Reshaping a minibinder against molybdopterin-guanine dinucleotide biosynthesis protein B

The surface this binder covers lies mostly near the C-terminal end of molybdopterin-guanine dinucleotide biosynthesis protein B from Sporomusaceae, where loops and a helix form a hydrophobic patch bordered by acidic side chains. Every structure described here is a computational estimate, as is every gain, loss or tie, and none is measured.

Target sequence: MTPIISFVGYSNSGKTTFLVKVIGELKKRGYRIGVIKHDGHDFEIDHPDTDTWKHRQAGADVVCIASARQIAVMQTLIKPPQLDDMIPLVGNVDFILTEGFKQEQKPQIEVNWQGRSCLGKKQNTIALVSEVMRYEGVPHFGLDDAEGVADFLEGMLSSEGRR

Starting binder, 64 residues: MTFEEVRRALRAGEAVYADGRDIRFNALTPEERARLERALDFFPSLEAFFRFVRAYRERRARRQ

The predicted pose of the binder on its target:
């Protein structure tokens, strides 16, 4: 099973900045990485007046574009997707990291920047990333310590079982 | 060696010898040992935990 780890925190908590650093560290180690982001607002990916944009404006429900090295799929949904619906879309990767999805039950790493209110420790919290330790019960890493978080994820999710 | 034995060594600041290597918790501050203890239960094996501890010590040494 591909591990799924969520990076959570309030808006402006630094979770995107920190997650980017963790992705970079894991890529340097040779892993394939999938990312799923929760956005609470509607978004547009394609640029106005591009061919795919025009297809969508004309009413296409699913638009796929491909080149030699990339694909993108833009799909209009009738109802909001669940995180589990999106997991198959990221394909065959070594880690799935999510940005957001704080209401889901996947293991969560909270990122808390500069004294902002924190979400607080939950049963599925596995680490806190912050300048100061805001709660106990999980390992704590500094905001500059993506290497430590990558080490933790590698060790925690090792395929070696207890013997 | 068991997880409970490792937990006790962390709390006490004792050296642990595992797989031909010294894991010297006594060289860490009580705060550092508490941080490592909080991580212990997240690892599927002591081997994985000891790799994490060694990586931590290497990063610590690079900072000084």

At the start, the binder's F42, F43 and F52 cover the patch around target P139, F152 and M156, while its R59 and R62 pair with the acidic border. Residues numbered above 64 always belong to the target, and lower numbers are the binder's unless marked otherwise. Each variant is built from, and compared with, the best so far, called the working design.

1. R to Y at position 38, with R to K at position 59. Benchmarked against the starting binder, this design ranks lower for predicted binding. R38, on helix 2, lies against M133 and hydrogen bonds to the V138 backbone, while R59, on helix 3, forms salt bridges with D145 and D151. The variant cannot be placed reliably on the target, so the cost cannot be traced to either substitution.

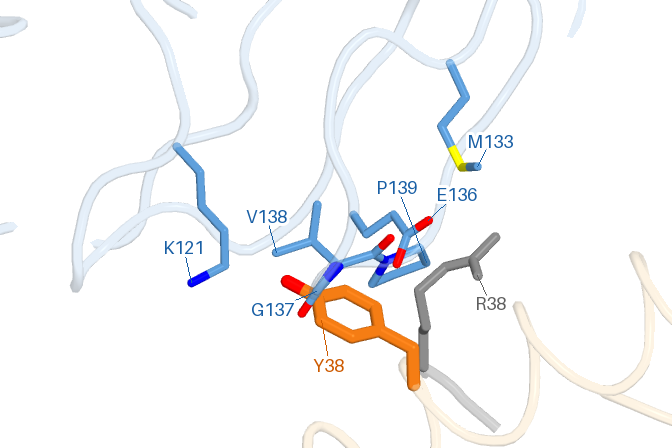
R to Y at position 38, overlaid on the earlier pose near target M133, V138 and P139, with the old side chain gray, the new one orange and target residues blue. The close-ups each come from a single predicted structure, whose polar contacts are dashed; a bond that most other predictions lack is treated as absent in the text.

2. R to A at position 38, with A to R at position 55. With these in place, predicted binding is far stronger than for the working design. A38 gives up the backbone hydrogen bond and sits against V138 and P139. On helix 3, where A55 only grazed D151, R55 forms salt bridges with D151 and E154, despite the like charge of target R29 nearby. Either the new charge pairing or the compact fit could be responsible, and both substitutions are carried forward.

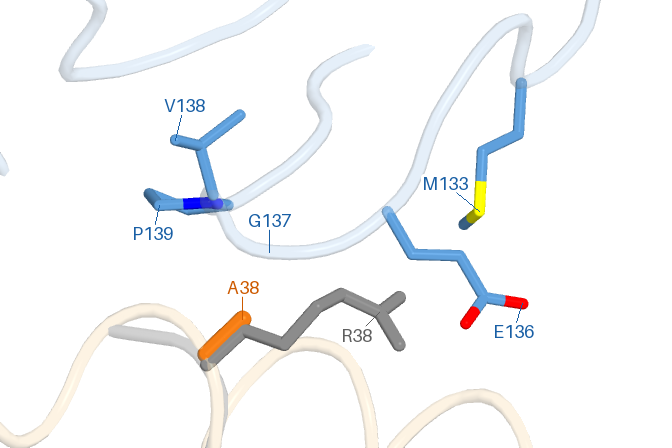
R to A at position 38, beside target M133, V138 and P139.

3. S to R at position 45, with R to K at position 59. The predicted verdict is a badly impaired binder. Loop residue S45 only brushed E160, and no dependable model shows the new contacts. Both designs containing K59 have lost ground, suggesting that lysine spans D145 and D151 less well than arginine's broad guanidinium group, though neither tests it alone.

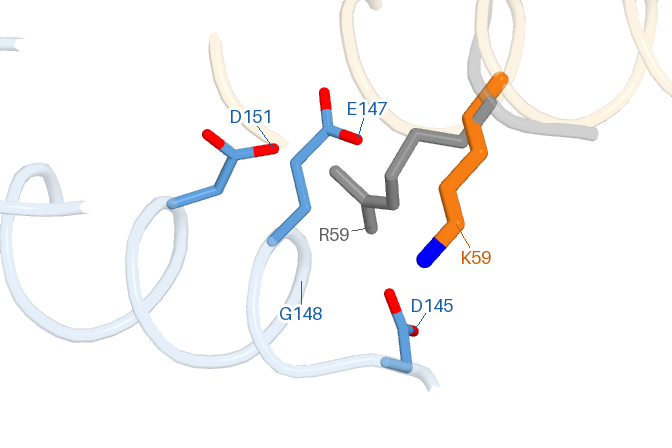
R to K at position 59, overlaid on the earlier pose near target D145, E147 and D151.

4. R to Q at position 35 amounts to a predicted improvement. The arginine, on helix 2, made only glancing contact with P139 and H140. Glutamine rests against H140 and hydrogen bonds to its backbone, so a shorter, neutral amide seems better matched to this target loop. Q35 joins the working design.

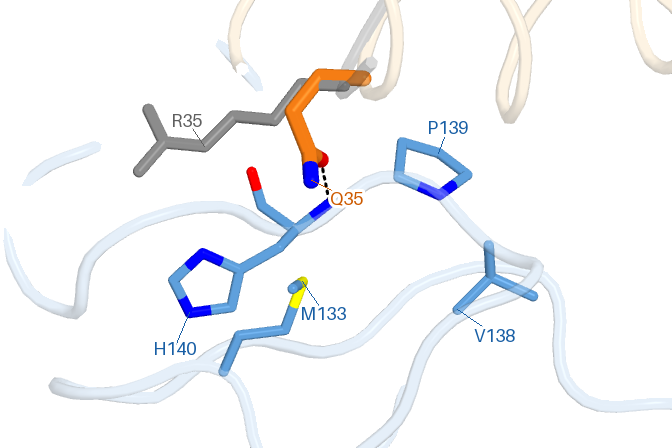
R to Q at position 35, beside target P139 and H140.

5. F to H at position 52, with R to V at position 59. Set against the working design, this variant ranks far lower for predicted binding. F52, on helix 3, was nestled against F141, D151 and F152. Histidine is more polar, and valine cannot reproduce the salt bridges of R59. Either could hurt, but the model offers no trustworthy arrangement to inspect.

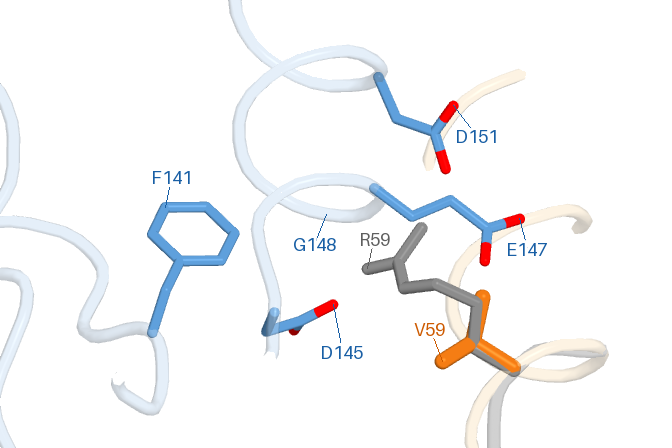
R to V at position 59, overlaid on the earlier pose near target D145, G148 and D151.

6. F to I at position 43, with R to H at position 55. With this pair, binding is expected to be weaker. I43, in the loop, still touches F152 and G155, while H55 trades the salt bridges to D151 and E154 for a hydrogen bond to D151. F42 also loses M156, and new contacts from A39, S45 and A48 apparently do not compensate. Lost charge pairing is one plausible cause.

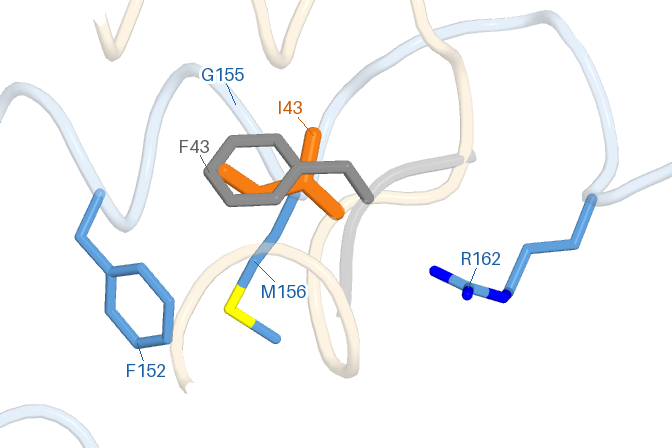
F to I at position 43, beside target F152, G155 and M156.

7. F to K at position 43, with F to Y at position 52. The computed verdict is a much poorer binder. Both phenylalanines leaned on target F152, and the variant has no reliable placement. Lysine would bring a charge onto the hydrophobic patch, whereas tyrosine keeps the ring, so chemistry makes K43 the likelier culprit.

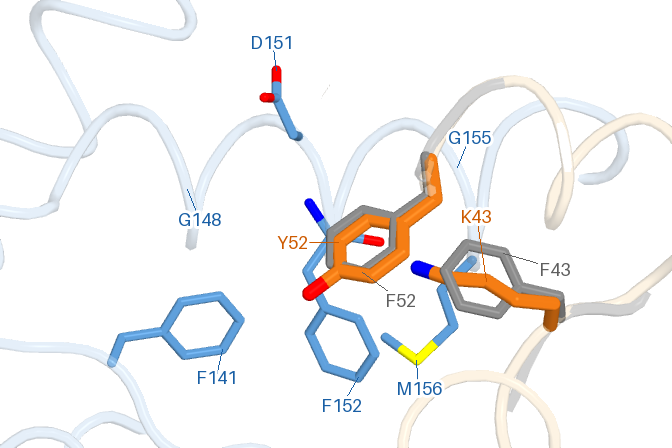
F to Y at position 52 and F to K at position 43, overlaid on the earlier pose near target F141, F152 and M156.

8. R to K at position 63 comes out as a neutral change in the prediction. R63, near the end of helix 3, forms a salt bridge with D145, whereas lysine merely skims D144. That peripheral bridge seems to contribute little. The working design keeps R63.

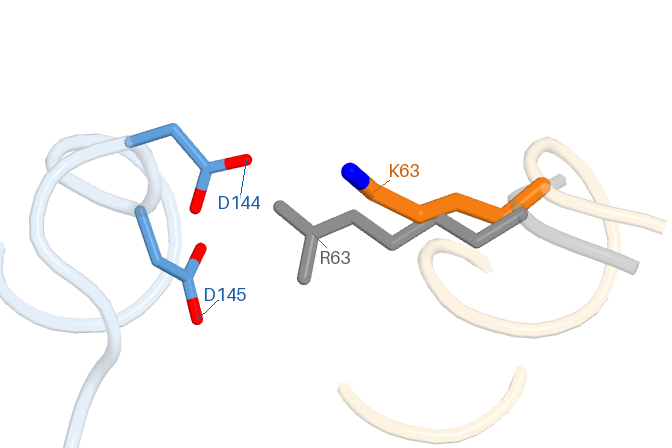
R to K at position 63, beside target D144 and D145.

9. A to P at position 15, with F to Y at position 52. Compared with the working design, this variant ranks higher for predicted binding. Loop position 15 makes no lasting target contact before or after, and Y52 stays against D151 and F152 but loses F141. These contacts do not explain the gain. Proline might stiffen the loop, or the hydroxyl might suit the patch's polar edge. Both are carried forward, and the result strengthens the suspicion of K43 in design 7.

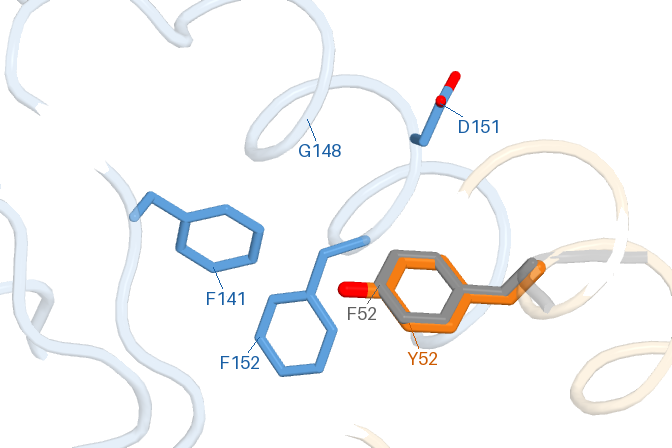
F to Y at position 52, beside target F141, D151 and F152.

10. A to L at position 38, with F to I at position 42. Once both are in, modelled binding is weaker. L38 adds a contact with G137. I42, also on helix 2, keeps I126, F152 and M156 but no longer reaches V138 or P139, and neighboring F43 loses M156. Reduced coverage of the patch is a reasonable explanation, although leucine may contribute.

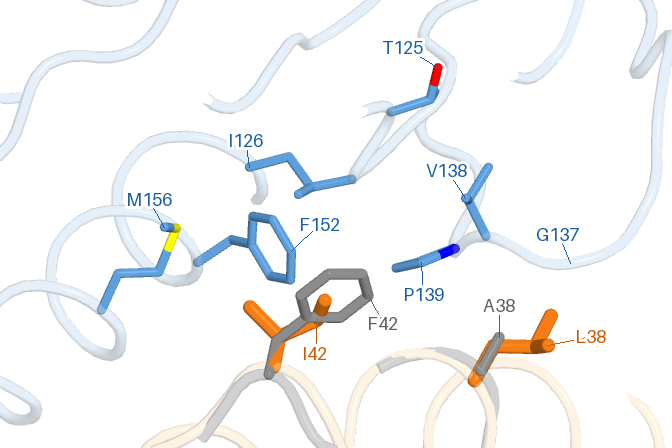
F to I at position 42 and A to L at position 38, beside target I126, V138, P139 and F152.

11. R to K at position 55 gives, by prediction, an equivalent binder. Lysine keeps the salt bridge to E154 and still lies along D151, though it no longer pairs with that charge. Target R29 remains close. A long, positive side chain reaching E154 appears sufficient, and R55 stays.

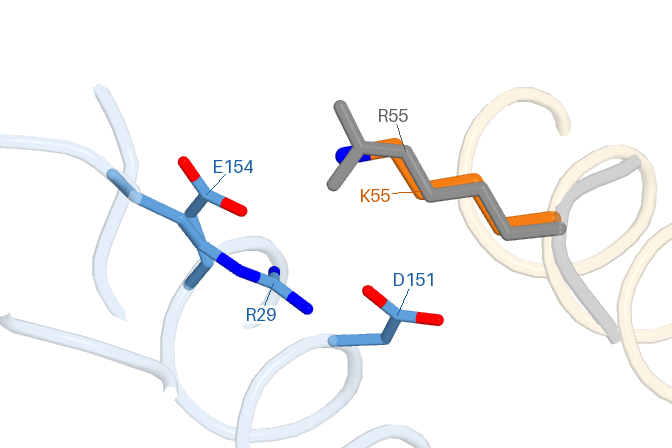
R to K at position 55, beside target R29, D151 and E154.

12. Y to S at position 52 is a large predicted setback. The tyrosine lay across D151 and F152, and the serine variant finds no convincing position on the target. Serine keeps a hydroxyl but removes the ring, which points to the ring's packing surface as the important feature.

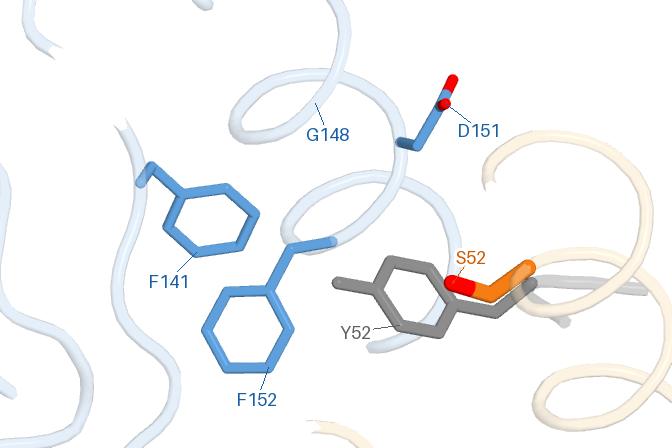
Y to S at position 52, beside target F141, D151 and F152.

13. Y to I at position 52. Next to the working design, this variant ranks far lower for computed binding. Again the complex is too uncertain to read new contacts from. Hydrophobic character alone seems insufficient, perhaps because branched isoleucine cannot match the reach and flat face of a ring against D151 and F152.

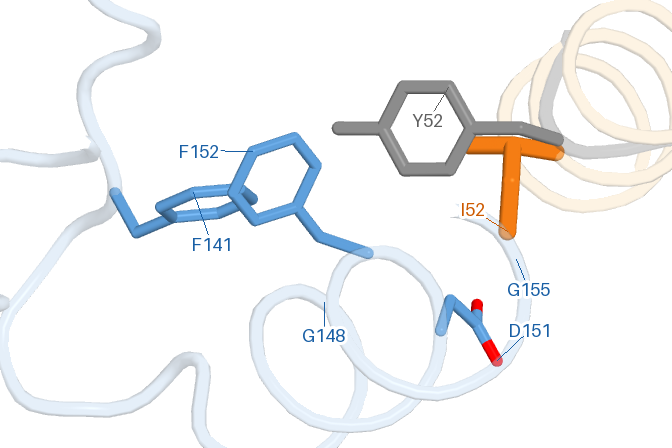
Y to I at position 52, overlaid on the earlier pose near target F141, D151 and F152.

14. I to M at position 23, with A to E at position 34. With these in place, predicted binding is about the same. Position 23 is in a loop and position 34 on helix 2, and neither engages the target consistently in either form, which fits the tie. Neither substitution is kept.

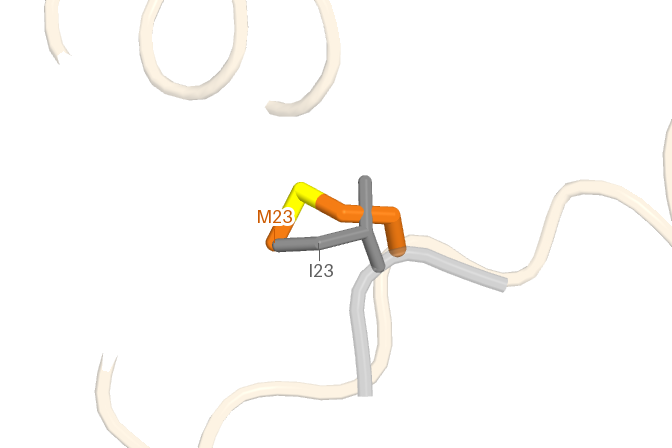
I to M at position 23, with no target residue near enough to draw.

15. A to G at position 39, with R to H at position 59. The modelled verdict is a severely impaired binder. A39, on helix 2, was tucked against P139 and F152, and R59 bridged D145 and D151. The binder now sits differently, with G39 just grazing Q123 and H59 hydrogen bonding to the H140 backbone. Losing the methyl group, the charge or some helix stability could each undermine the original arrangement.

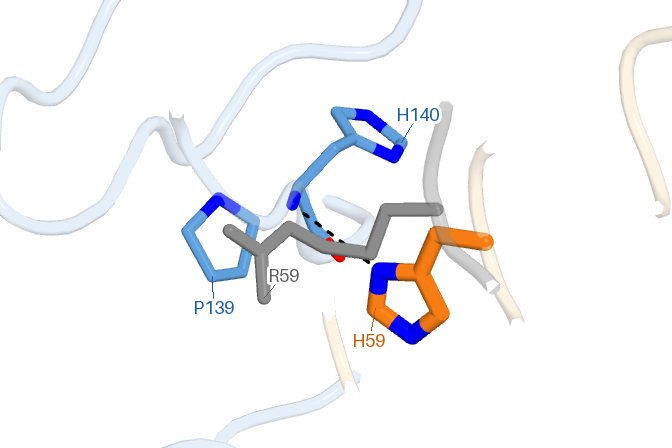
R to H at position 59, with the old binder overlaid on the new pose near target P139 and H140.

16. F to H at position 43 works out as a major predicted setback. Histidine still meets F152 and G155, but both it and F42 lose M156. As a lone substitution, this is good evidence that position 43 matters, probably because a smaller, polar ring covers the hydrophobic surface poorly.

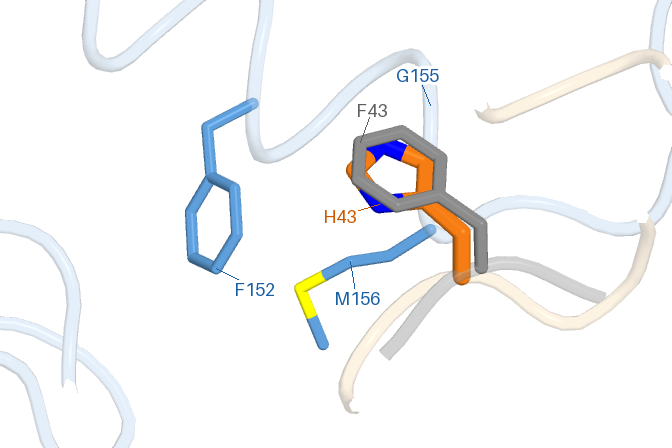
F to H at position 43, beside target F152, G155 and M156.

17. A to I at position 39, with R to N at position 63. Benchmarked against the working design, the pair ranks far lower for predicted binding. I39 touches P139 and F152 just as alanine did, but A38 loses V138, and N63 lets go of D145. Since that bridge looked dispensable in design 8, crowding at position 39 is the likelier cause, though asparagine also removes a charge that lysine kept.

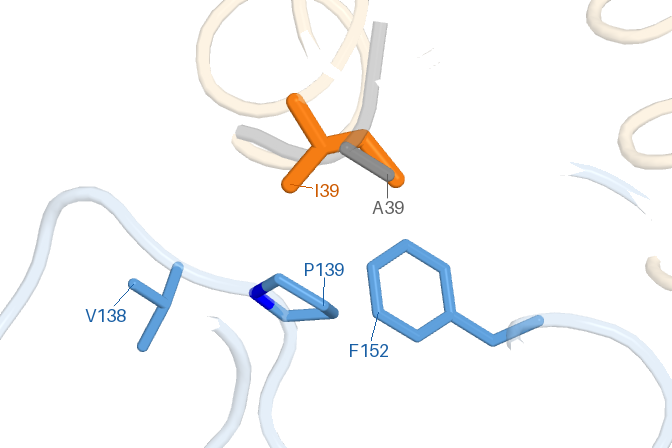
A to I at position 39, beside target V138, P139 and F152.

18. F to I at position 42, with R to L at position 63. With both present, binding is expected to be weaker. As in design 10, I42 falls short of V138 and P139, and F43 loses M156. L63 leaves the target and R59 loses its D145 bridge, while Q35 gains contact with P139. The repeated pattern argues for phenylalanine at position 42 without isolating its effect.

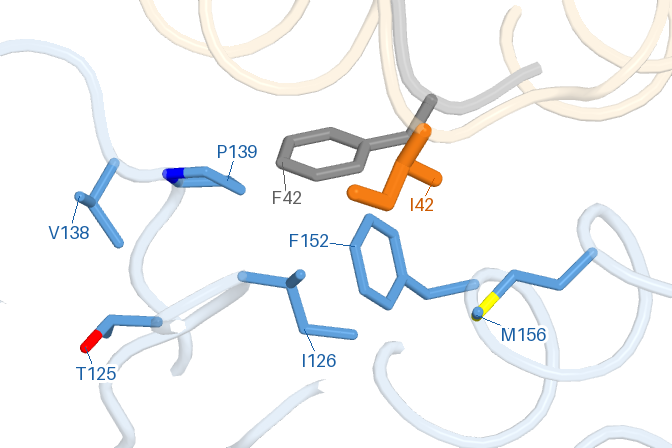
F to I at position 42, beside target I126, V138, P139 and F152.

19. A to Y at position 39, with R to K at position 63. The prediction here is a greatly impaired binder. No reliable complex emerges, but K63 alone was neutral in an earlier working design, so suspicion falls on Y39. The space alanine occupies against P139 and F152 probably cannot take a large ring.

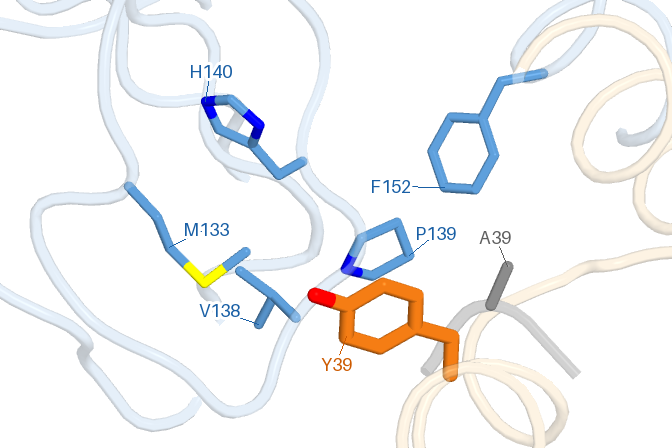
A to Y at position 39, beside target P139, H140 and F152.

The best overall is design 9, which ranks far above the start for predicted binding and has a confidently modelled interface. It carries A to P at position 15, R to Q at position 35, R to A at position 38, F to Y at position 52 and A to R at position 55.

Final sequence: MTFEEVRRALRAGEPVYADGRDIRFNALTPEERAQLEAALDFFPSLEAFFRYVRRYRERRARRQ

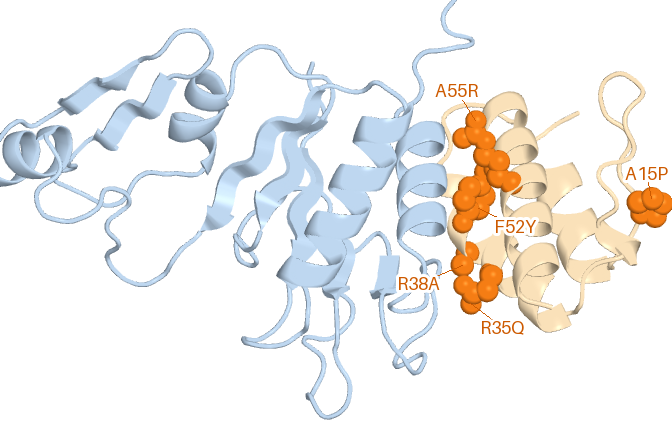
The whole final complex, with the target pale blue, the binder pale orange and side chains that differ from the start as orange spheres.

For this target, the predictions favor an aromatic core around target F152: phenylalanine at binder positions 42 and 43, and tyrosine or phenylalanine at 52. The evidence is most direct at 43 and 52, where single substitutions are very costly. Facing the target loop from V138 to H140, they favor alanine at 38 and 39, though both are tested only in pairs, and a glutamine at 35 that can reach the backbone.

Along the acidic border, the predictions favor long, positive side chains on helix 3: arginine or lysine at 55 for E154, and probably arginine at 59 for D145 and D151. Positions 23 and 34 look tolerant, and 63 accepts lysine. The changes to avoid, on these estimates, are removing the ring at 42 or 52, putting a polar residue at 43, placing glycine or a bulky side chain at 39, and giving up the positive charge at 55 or the arginine at 59.